# Antibody Fv variants against the toxin HigB-2

The surface of HigB-2, a toxin from Pirellulaceae, that this antibody Fv covered was a stretch of β-strand flanked by helices, rich in aromatic and aliphatic side chains and acidic along one edge. All structures and changes in binding described here were predicted by computation, and none was seen in an experiment.

Target sequence: MDGDELLYFVYLDEFQDDWKSIYSDDSDELSLWALEMLIMSDPEGPPIVAGTGGLRKVRFAIAESDQGKSGGVRVCYAYFAEYHIILMMMAYPKNRKDNLSANDKAGIKKYLAITEKWLEQKSRRKPRG

Starting design: VH: QVQLQESGPGLVKPSETLSLTCAVSGYSISDFLLWGWIRQPPGKGLEWIGSINIIDITYYNPSLKSRVTISVDTSKNQFSLKLSSVTAADTAVYYCAGMYFRDRSVPNWGQGTLVTVSS VL: QSVLTQPPSVSAAPGQKVTISCSGSSSLPHLRYLSWYQQLPGTAPKRLIYDASKRPSGIPDRFSGSKSGTSATLGITGLQTGDEADYYCGTEGKFNGWVFGGGTKLEIK

Folding the sequences together gives this model.
């Protein structure tokens, strides 16, 4: 493929910190690449978590991760399909509590709505004409 | 044709803050997905300093992260670099660059501006 | 230390073909958005190739790029003395960081 259908991944600071805590320096970039390929193969496959306005959660496991061998990793992302953007929001090992509170979900919903408005404004350059 | 032009002081004293601006013309700043800074010490290779993206998330080279600030001013169609606590090792040609939003391609870089750090 | 490895120099005669390699280290095994830049003496880098194999408008087709596995190649055919320059590869690293190779000096002899 030429890459004109590739998704652009954006990583919140929380996600970056999460990923570094889960994977060693030797494996974090290869594991990240594998995760990105998984998401790109079906970015709308995971259902949207109710009450979040667009958060999706995918299970990720790779044999080279100690976390992936025993329990896997949960990754939360949002997909802005019109803009070809994946926003990587957080990651955690399966053995952590993975239920979001109603307050967490409301906060995520607000953040994603603001982000979508930002993207809409940034993508507009010219009057219709 | 997008044009990028660096500006700022060519001479900065040690321990002070290096401050540069990249003015963008030919396109709105929202035509880019990512805005970045690269430098090249005399006779050496290219070093990425950092970037800011369309949703205002910044990424910095870890070797510089504690000293770097990149920001965007949409009202002036410009983005900027501040590098604090400079030393002679920060002497370099500084370039600004961007990545087009729609086709994810990078236009030609700015022409570069030499910044010398010296007493 | 560069995580993209390029030969320090290559040389060839006018009219010949040359290739310049760019290889990712174990921490950068997939060369996403890989680009090639030409830097003529005393000038800013100019983009020759983006996304591994695409040429920007105005770049002649004697410049080509390819990627296979963890390595990428810039090919230049019909070498001219004006091609004598430093050539850099660059790619996206983790978390949208940018990474550049150490550069390759092309000498036309």
């Amino acid at each position: 493929m030429d890459g004109d259908e590739l998704l652009y991944f954006v990583y919140l600071d929380e996600f970056q910190d999460d990923w570094k805590s889960i994977y060693s320096d030797d494996s974090d970039e290869l594991s990240l690449w594998a995760l990105e390929m998984l998401i790109m193969s079906d970015p709308e496959g995971p259902p949207i978590v109710a009450g979040t306005g667009g958060l999706r959660k995918v299970r990720f496991a790779i044999a080279e991760s100690d976390q992936g061998k025993s329990g896997g990793v949960r990754v939360c992302y949002a997909y802005f399909a019109e803009y070809h953007i994946i926003l990587m929001m957080m990651a955690y090992p399966k053995n952590r509590k993975d239920n979001l509170s109603a307050n967490d979900k409301a906060g995520i919903k607000k953040y994603l709505a603001i982000t979508e408005k930002w993207l809409e404004q940034k993508s507009r350059r010219k009057p219709r004409g | 044709q997008v044009q990028l032009q660096e500006s700022g002081p060519g001479l900065v004293k040690p321990s002070e803050t290096l401050s540069l601006t990249c003015a963008v013309s030919g396109y709105s700043i929202s035509d880019f997905l990512l805005w970045g800074w690269i430098r090249q010490p005399p006779g050496k290779g290219l070093e990425w300093i950092g970037s800011i993206n369309i949703i205002d998330i910044t990424y910095y080279n870890p070797s510089l992260k504690s000293r770097v600030t990149i920001s965007v001013d949409t009202s002036k169609n410009q983005f900027s670099l501040k590098l604090s606590s400079v030393t002679a090792a920060d002497t370099a040609v500084y370039y600004c660059a961007g990545m087009y939003f729609r086709d994810r391609s990078v236009p030609n870089w700015g022409q570069g501006t030499l910044v010398t750090v010296s007493s | 230390q560069s995580v993209l490895t390029q030969p320090p120099s290559v040389s060839a005669a006018p009219g010949q073909k040359v290739t310049i390699s760019c290889s990712g280290s174990s921490s950068l095994p997939h060369l996403r958005y890989l680009s090639w830049y030409q830097q003529l003496p005393g000038t800013a880098p100019k983009r020759l190739i983006y996304d591994a194999s695409k040429r920007p408008s105005g770049i002649p087709d004697r410049f080509s790029g390819s990627k296979s596995g963890t390595s990428a190649t810039l090919g230049i055919t019909g070498l001219q003395t004006g091609d004598e320059a430093d050539y850099y590869c660059g790619t996206e690293g983790k978390f949208n960081g940018w990474v550049f190779g150490g550069g390759t000096k092309l000498e036309i002899k």

Residues are numbered sequentially along each chain, not by an antibody scheme. Binder residues carry the label VH or VL, and all others belong to the target. Each variant was made from, and compared with, the best design so far.

## VH leucine 33 to valine and VL phenylalanine 95 to leucine

Mutating VH leucine 33 to valine and VL phenylalanine 95 to leucine gave far lower predicted affinity. VH Leu33, in CDR-H1, had rested against Tyr8, while VL Phe95, in CDR-L3, had nestled among Tyr11, Phe15, Gln16, Trp19 and Leu32. The model could not place the variant reliably. Both side chains became smaller, and either could have been responsible.

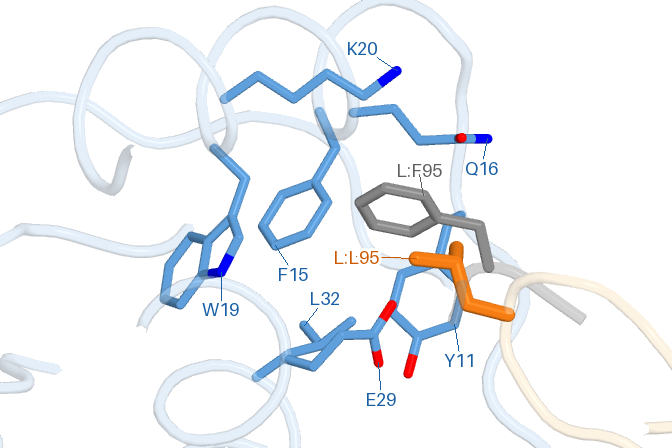
VL phenylalanine 95 to leucine near target Tyr11, Phe15, Trp19 and Leu32, with the old side chain gray, the new one orange and target residues blue. Dashes in these pictures mark polar contacts in a single prediction; the text follows the consensus of the predictions, so the two can differ.

## VL phenylalanine 95 to glutamate

With VL phenylalanine 95 changed to glutamate, the design was much less likely to bind, by the model. No dependable complex emerged. The ring had occupied a largely hydrophobic pocket, where a carboxylate would probably be costly to bury.

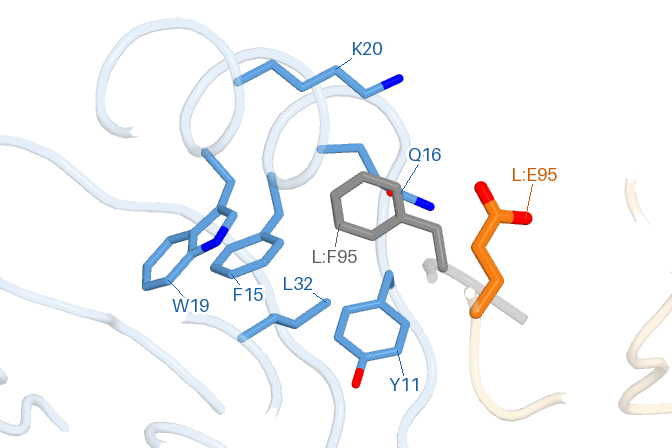
VL phenylalanine 95 to glutamate, with target Tyr11, Phe15, Trp19 and Leu32.

## VL aspartate 51 to tyrosine

Changing VL aspartate 51 to tyrosine left predicted affinity about the same. In CDR-L2, the aspartate had only grazed Gly3, and the tyrosine lay more fully against it. This peripheral contact apparently added little, and the mutation was not kept.

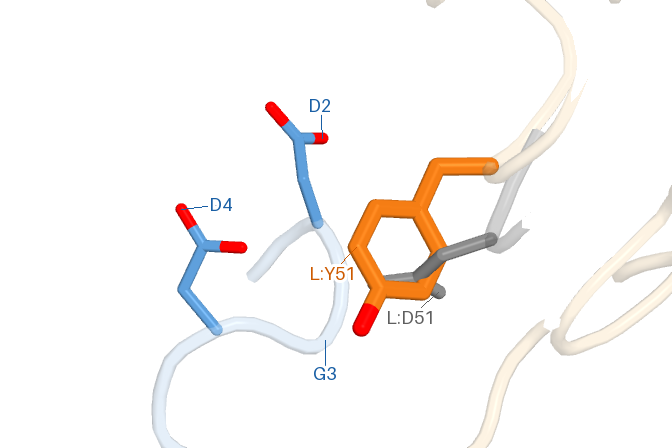
VL aspartate 51 to tyrosine, with target Asp2, Gly3 and Asp4.

## VL leucine 28 to lysine and VL asparagine 96 to methionine

The variant combining VL leucine 28 to lysine with VL asparagine 96 to methionine underperformed badly in silico. VL Leu28, in CDR-L1, had merely brushed Glu29, whereas VL Asn96, in CDR-L3, had contacted Tyr8 and Tyr11 and hydrogen-bonded to the Phe9 backbone. The variant's placement was uncertain. Methionine cannot reproduce an amide's hydrogen bonding, a plausible cause, though neither mutation was tested alone.

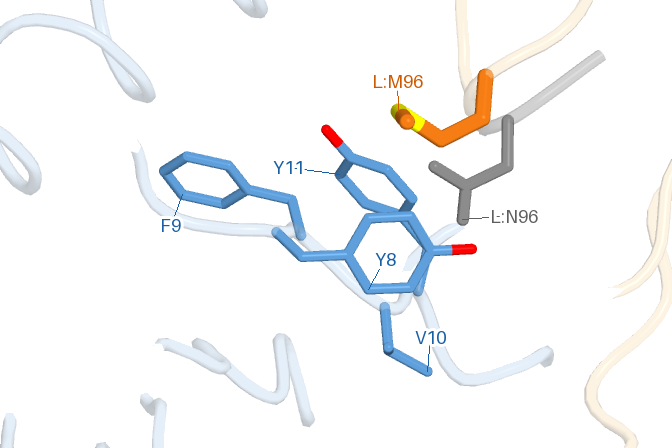
VL asparagine 96 to methionine, with target Tyr8, Phe9, Val10 and Tyr11.

## VH tyrosine 59 to arginine and VL phenylalanine 95 to asparagine

Together, VH tyrosine 59 to arginine and VL phenylalanine 95 to asparagine came out far behind in the prediction. VH Tyr59, in CDR-H2, had made only glancing contact with Gln16. No trustworthy binding arrangement was found. A small polar amide seemed ill suited to the pocket around VL Phe95, but the arginine may also have contributed.

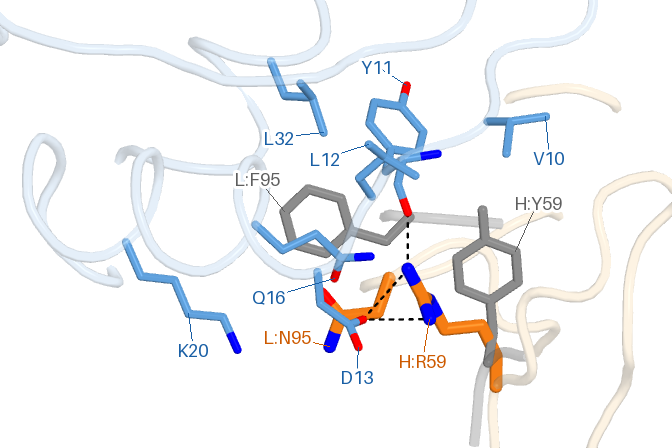
VL phenylalanine 95 to asparagine and VH tyrosine 59 to arginine, with target Tyr11, Asp13, Gln16 and Leu32.

## VL phenylalanine 95 to methionine

Predicted affinity was lower for VL phenylalanine 95 to methionine, though the drop was smaller than with glutamate. The model again settled on no clear complex. Methionine is large and nonpolar, but presumably could not match a flat, rigid ring against Tyr11, Phe15 and Trp19.

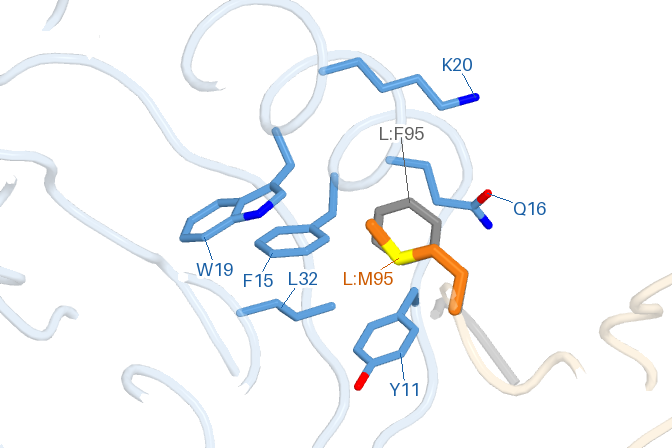
VL phenylalanine 95 to methionine, with target Tyr11, Phe15 and Trp19.

## VL tyrosine 33 to glycine

Mutating VL tyrosine 33 to glycine made the design more likely to bind, by the model. The tyrosine, in CDR-L1, had skimmed Leu6 and Leu7, and the glycine made no lasting contact. Removing the ring may have relieved crowding or freed the loop, but the contacts did not explain the gain. This became the best design so far, and later variants all carried VL Gly33.

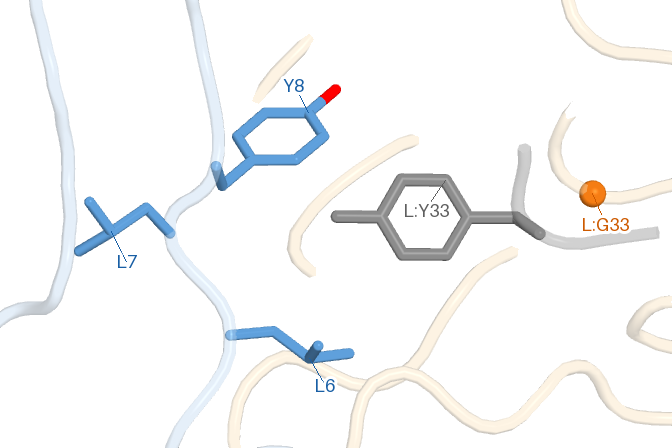
VL tyrosine 33 to glycine, with target Leu6, Leu7 and Tyr8.

## VL phenylalanine 95 to valine

On this background, VL phenylalanine 95 to valine fell far behind in the prediction. The ring's contacts now also included Lys20, whereas the valine variant could not be positioned with confidence. A short, branched side chain probably left much of the pocket empty.

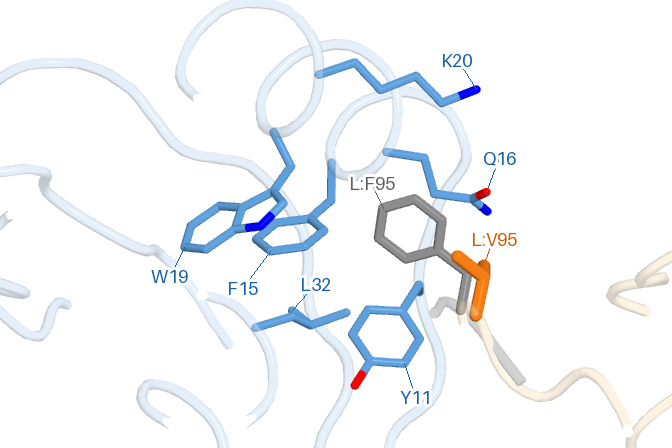
VL phenylalanine 95 to valine, with target Phe15, Trp19, Lys20 and Leu32.

## VH serine 28 to phenylalanine and VL phenylalanine 95 to methionine

Pairing VH serine 28 to phenylalanine with VL phenylalanine 95 to methionine sharply lowered predicted affinity. VH Phe28, in CDR-H1, reached Arg125, where the serine had made no stable target contact. VL Met95 retained the ring's neighbors except Lys20. However, the Fv shifted, separating VH Asn53 from Val10, VH Ile57 from Tyr11, and VL Lys94 from its packing against Asp28. Those losses apparently outweighed the new contact.

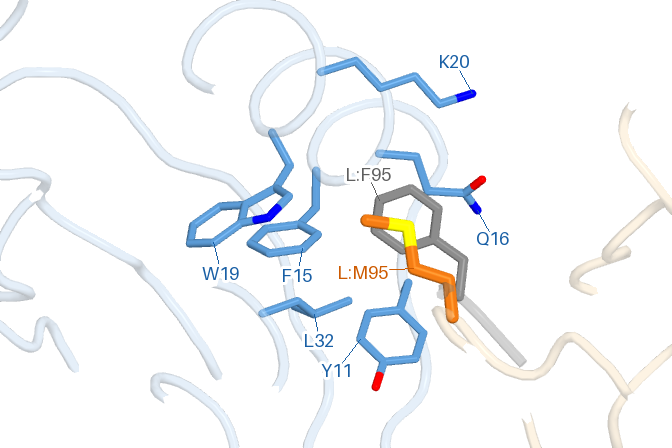
VL phenylalanine 95 to methionine, with target Tyr11, Trp19, Lys20 and Leu32.

## VL phenylalanine 95 to leucine

Made alone, VL phenylalanine 95 to leucine underperformed by a wide margin in silico. No reliable complex was obtained. Leucine kept the hydrophobic character, so the pocket seemed to need the ring's size and shape too. This mutation might by itself have accounted for the first variant's result.

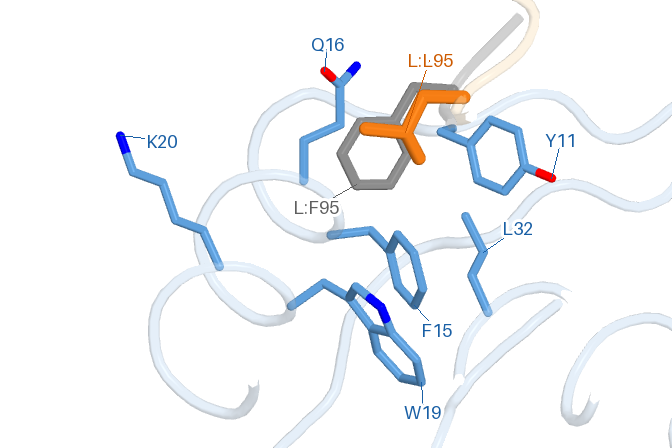
VL phenylalanine 95 to leucine, with target Tyr11, Phe15, Trp19 and Leu32.

## VH isoleucine 54 to tyrosine

The model rated VH isoleucine 54 to tyrosine much less likely to bind. The isoleucine, in CDR-H2, had leaned on Lys122, but the tyrosine met Ile85 instead and the Fv moved. VL Pro29 gained contact with Trp33, while VH Asn53 left Val10, VH Ile57 left Tyr11, and VL Asn96 lost a hydrogen bond to Tyr8. The bulkier ring probably pushed the binder away from the strand.

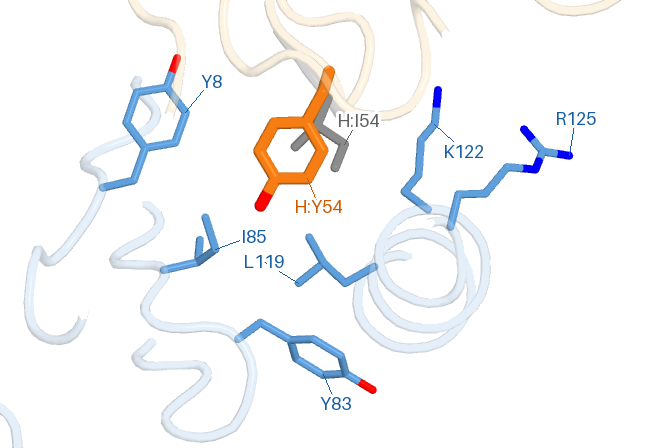
VH isoleucine 54 to tyrosine, with target Ile85, Leu119 and Lys122.

## VH phenylalanine 101 to leucine

VH phenylalanine 101 to leucine came out roughly level in the prediction. The CDR-H3 ring had lain against Tyr83 and Ser123, while the leucine only just reached Ile85, and VH Arg104 gained a hydrogen bond to the Leu7 backbone. Either the ring mattered little or the new bond compensated. The mutation was not carried forward.

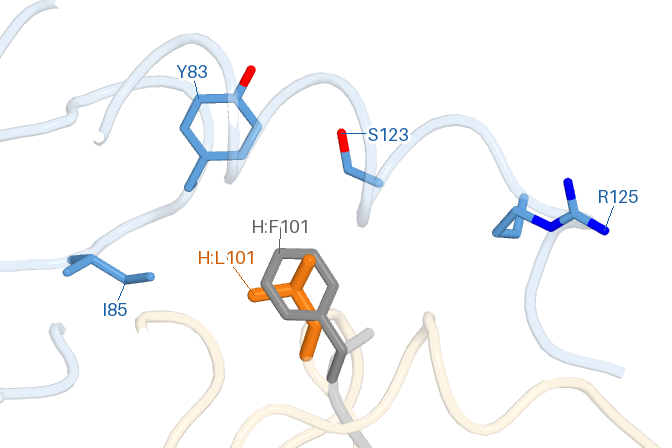
VH phenylalanine 101 to leucine, with target Tyr83, Ile85 and Ser123.

## VL lysine 94 to tyrosine and VL phenylalanine 95 to threonine

Predicted affinity was far lower with VL lysine 94 to tyrosine and VL phenylalanine 95 to threonine. VL Lys94 had lain against Asp28 and Glu29, forming a salt bridge with the former and a backbone hydrogen bond with the latter. The variant's position was unresolved. CDR-L3 had lost both a complementary charge and the ring in the pocket, and their effects could not be separated.

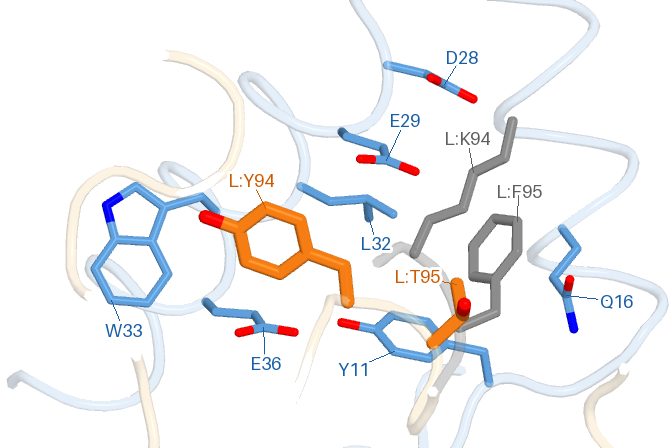
VL phenylalanine 95 to threonine and VL lysine 94 to tyrosine, with target Tyr11, Asp28, Glu29 and Leu32.

## VL phenylalanine 95 to glycine

Changing VL phenylalanine 95 to glycine left the design far behind in silico. The model found no convincing placement. Without a side chain, the pocket was presumably vacant and the loop more flexible.

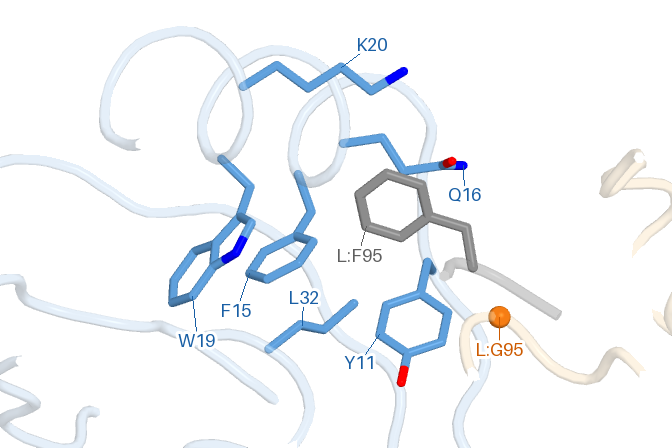
VL phenylalanine 95 to glycine, with target Tyr11, Phe15, Trp19 and Leu32.

## VH isoleucine 55 to leucine and VH arginine 104 to tyrosine

The variant with VH isoleucine 55 to leucine and VH arginine 104 to tyrosine outperformed the best design so far in silico. VH Leu55, in CDR-H2, kept contact with Val10, Thr115 and Leu119 but not Trp118. In CDR-H3, VH Arg104 had touched Gly3, Leu6 and Tyr8, whereas the tyrosine had no persistent partner. Elsewhere, VH Asp56 gained a salt bridge with Lys122, and VH Arg102 a hydrogen bond to the Leu6 backbone. The loops may have settled more favorably, but neither mutation could be credited alone. Both were kept.

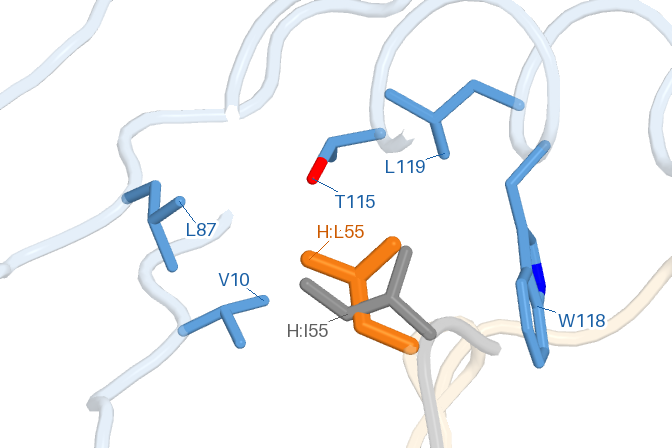
VH isoleucine 55 to leucine, with target Val10, Thr115, Trp118 and Leu119.

## VH asparagine 53 to aspartate

Predicted affinity was higher after mutating VH asparagine 53 to aspartate, and the mutation was retained. Both residues, in CDR-H2, rested against Val10. VH Tyr59 newly contacted Tyr11 and hydrogen-bonded to its backbone, while VH Ile57 left Tyr11, VH Arg102 lost its bond to Leu6, and VL Lys94 lost its backbone bond to Glu29. The new charge had no evident partner, so the benefit may have come indirectly, through loop positioning.

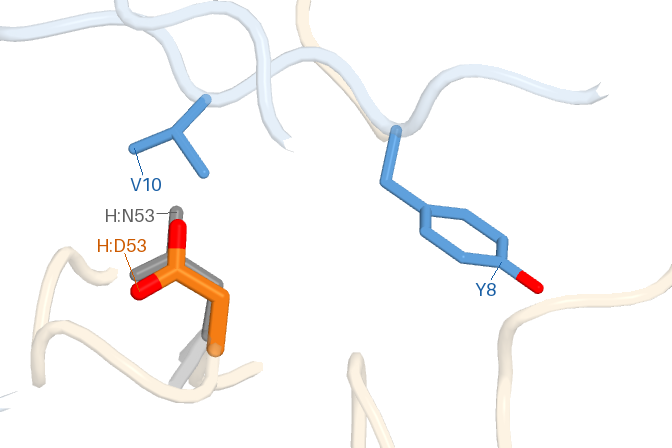
VH asparagine 53 to aspartate, with target Tyr8 and Val10.

## The resulting design and what the target favored

The best design overall carried VL tyrosine 33 to glycine, VH isoleucine 55 to leucine, VH arginine 104 to tyrosine and VH asparagine 53 to aspartate. It came out far ahead of the start in the prediction, with a confidently modelled interface.

Final design: VH: QVQLQESGPGLVKPSETLSLTCAVSGYSISDFLLWGWIRQPPGKGLEWIGSIDILDITYYNPSLKSRVTISVDTSKNQFSLKLSSVTAADTAVYYCAGMYFRDYSVPNWGQGTLVTVSS VL: QSVLTQPPSVSAAPGQKVTISCSGSSSLPHLRGLSWYQQLPGTAPKRLIYDASKRPSGIPDRFSGSKSGTSATLGITGLQTGDEADYYCGTEGKFNGWVFGGGTKLEIK

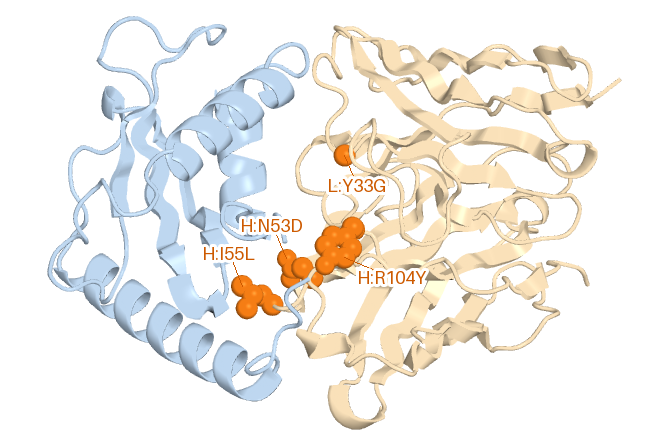
The final complex, with the target pale blue, the binder pale orange and the side chains that differ from the start as orange spheres.

Above all, the predictions favored phenylalanine at VL 95, in the pocket formed by Tyr11, Phe15, Gln16, Trp19, Lys20 and Leu32. Every replacement fared worse, although no other aromatic was tried. They also favored aliphatic side chains at VH 54, 55 and 57, against Val10, Leu12, Thr115 and Leu119, with aspartate beside them at VH 53.

The favored design gripped the strand through backbone hydrogen bonds from VL Asn96 to Phe9 and from VH Tyr59 to Tyr11, while VH Leu33 and VH Tyr100 covered Tyr8. It met the acidic edge with salt bridges from VL Lys94 to Asp28 and from VL Arg32 to Glu36. None of these residues was tested singly, so their individual importance remained uncertain.

The predictions argued against aliphatic, small or polar residues at VL 95 and against tyrosine at VH 54, and they preferred glycine to tyrosine at VL 33. New contacts at the rim brought no predicted benefit in the variants at VL 51 and VH 28, and both variants that shifted the Fv and lost contacts with Val10 and Tyr11 fell far behind.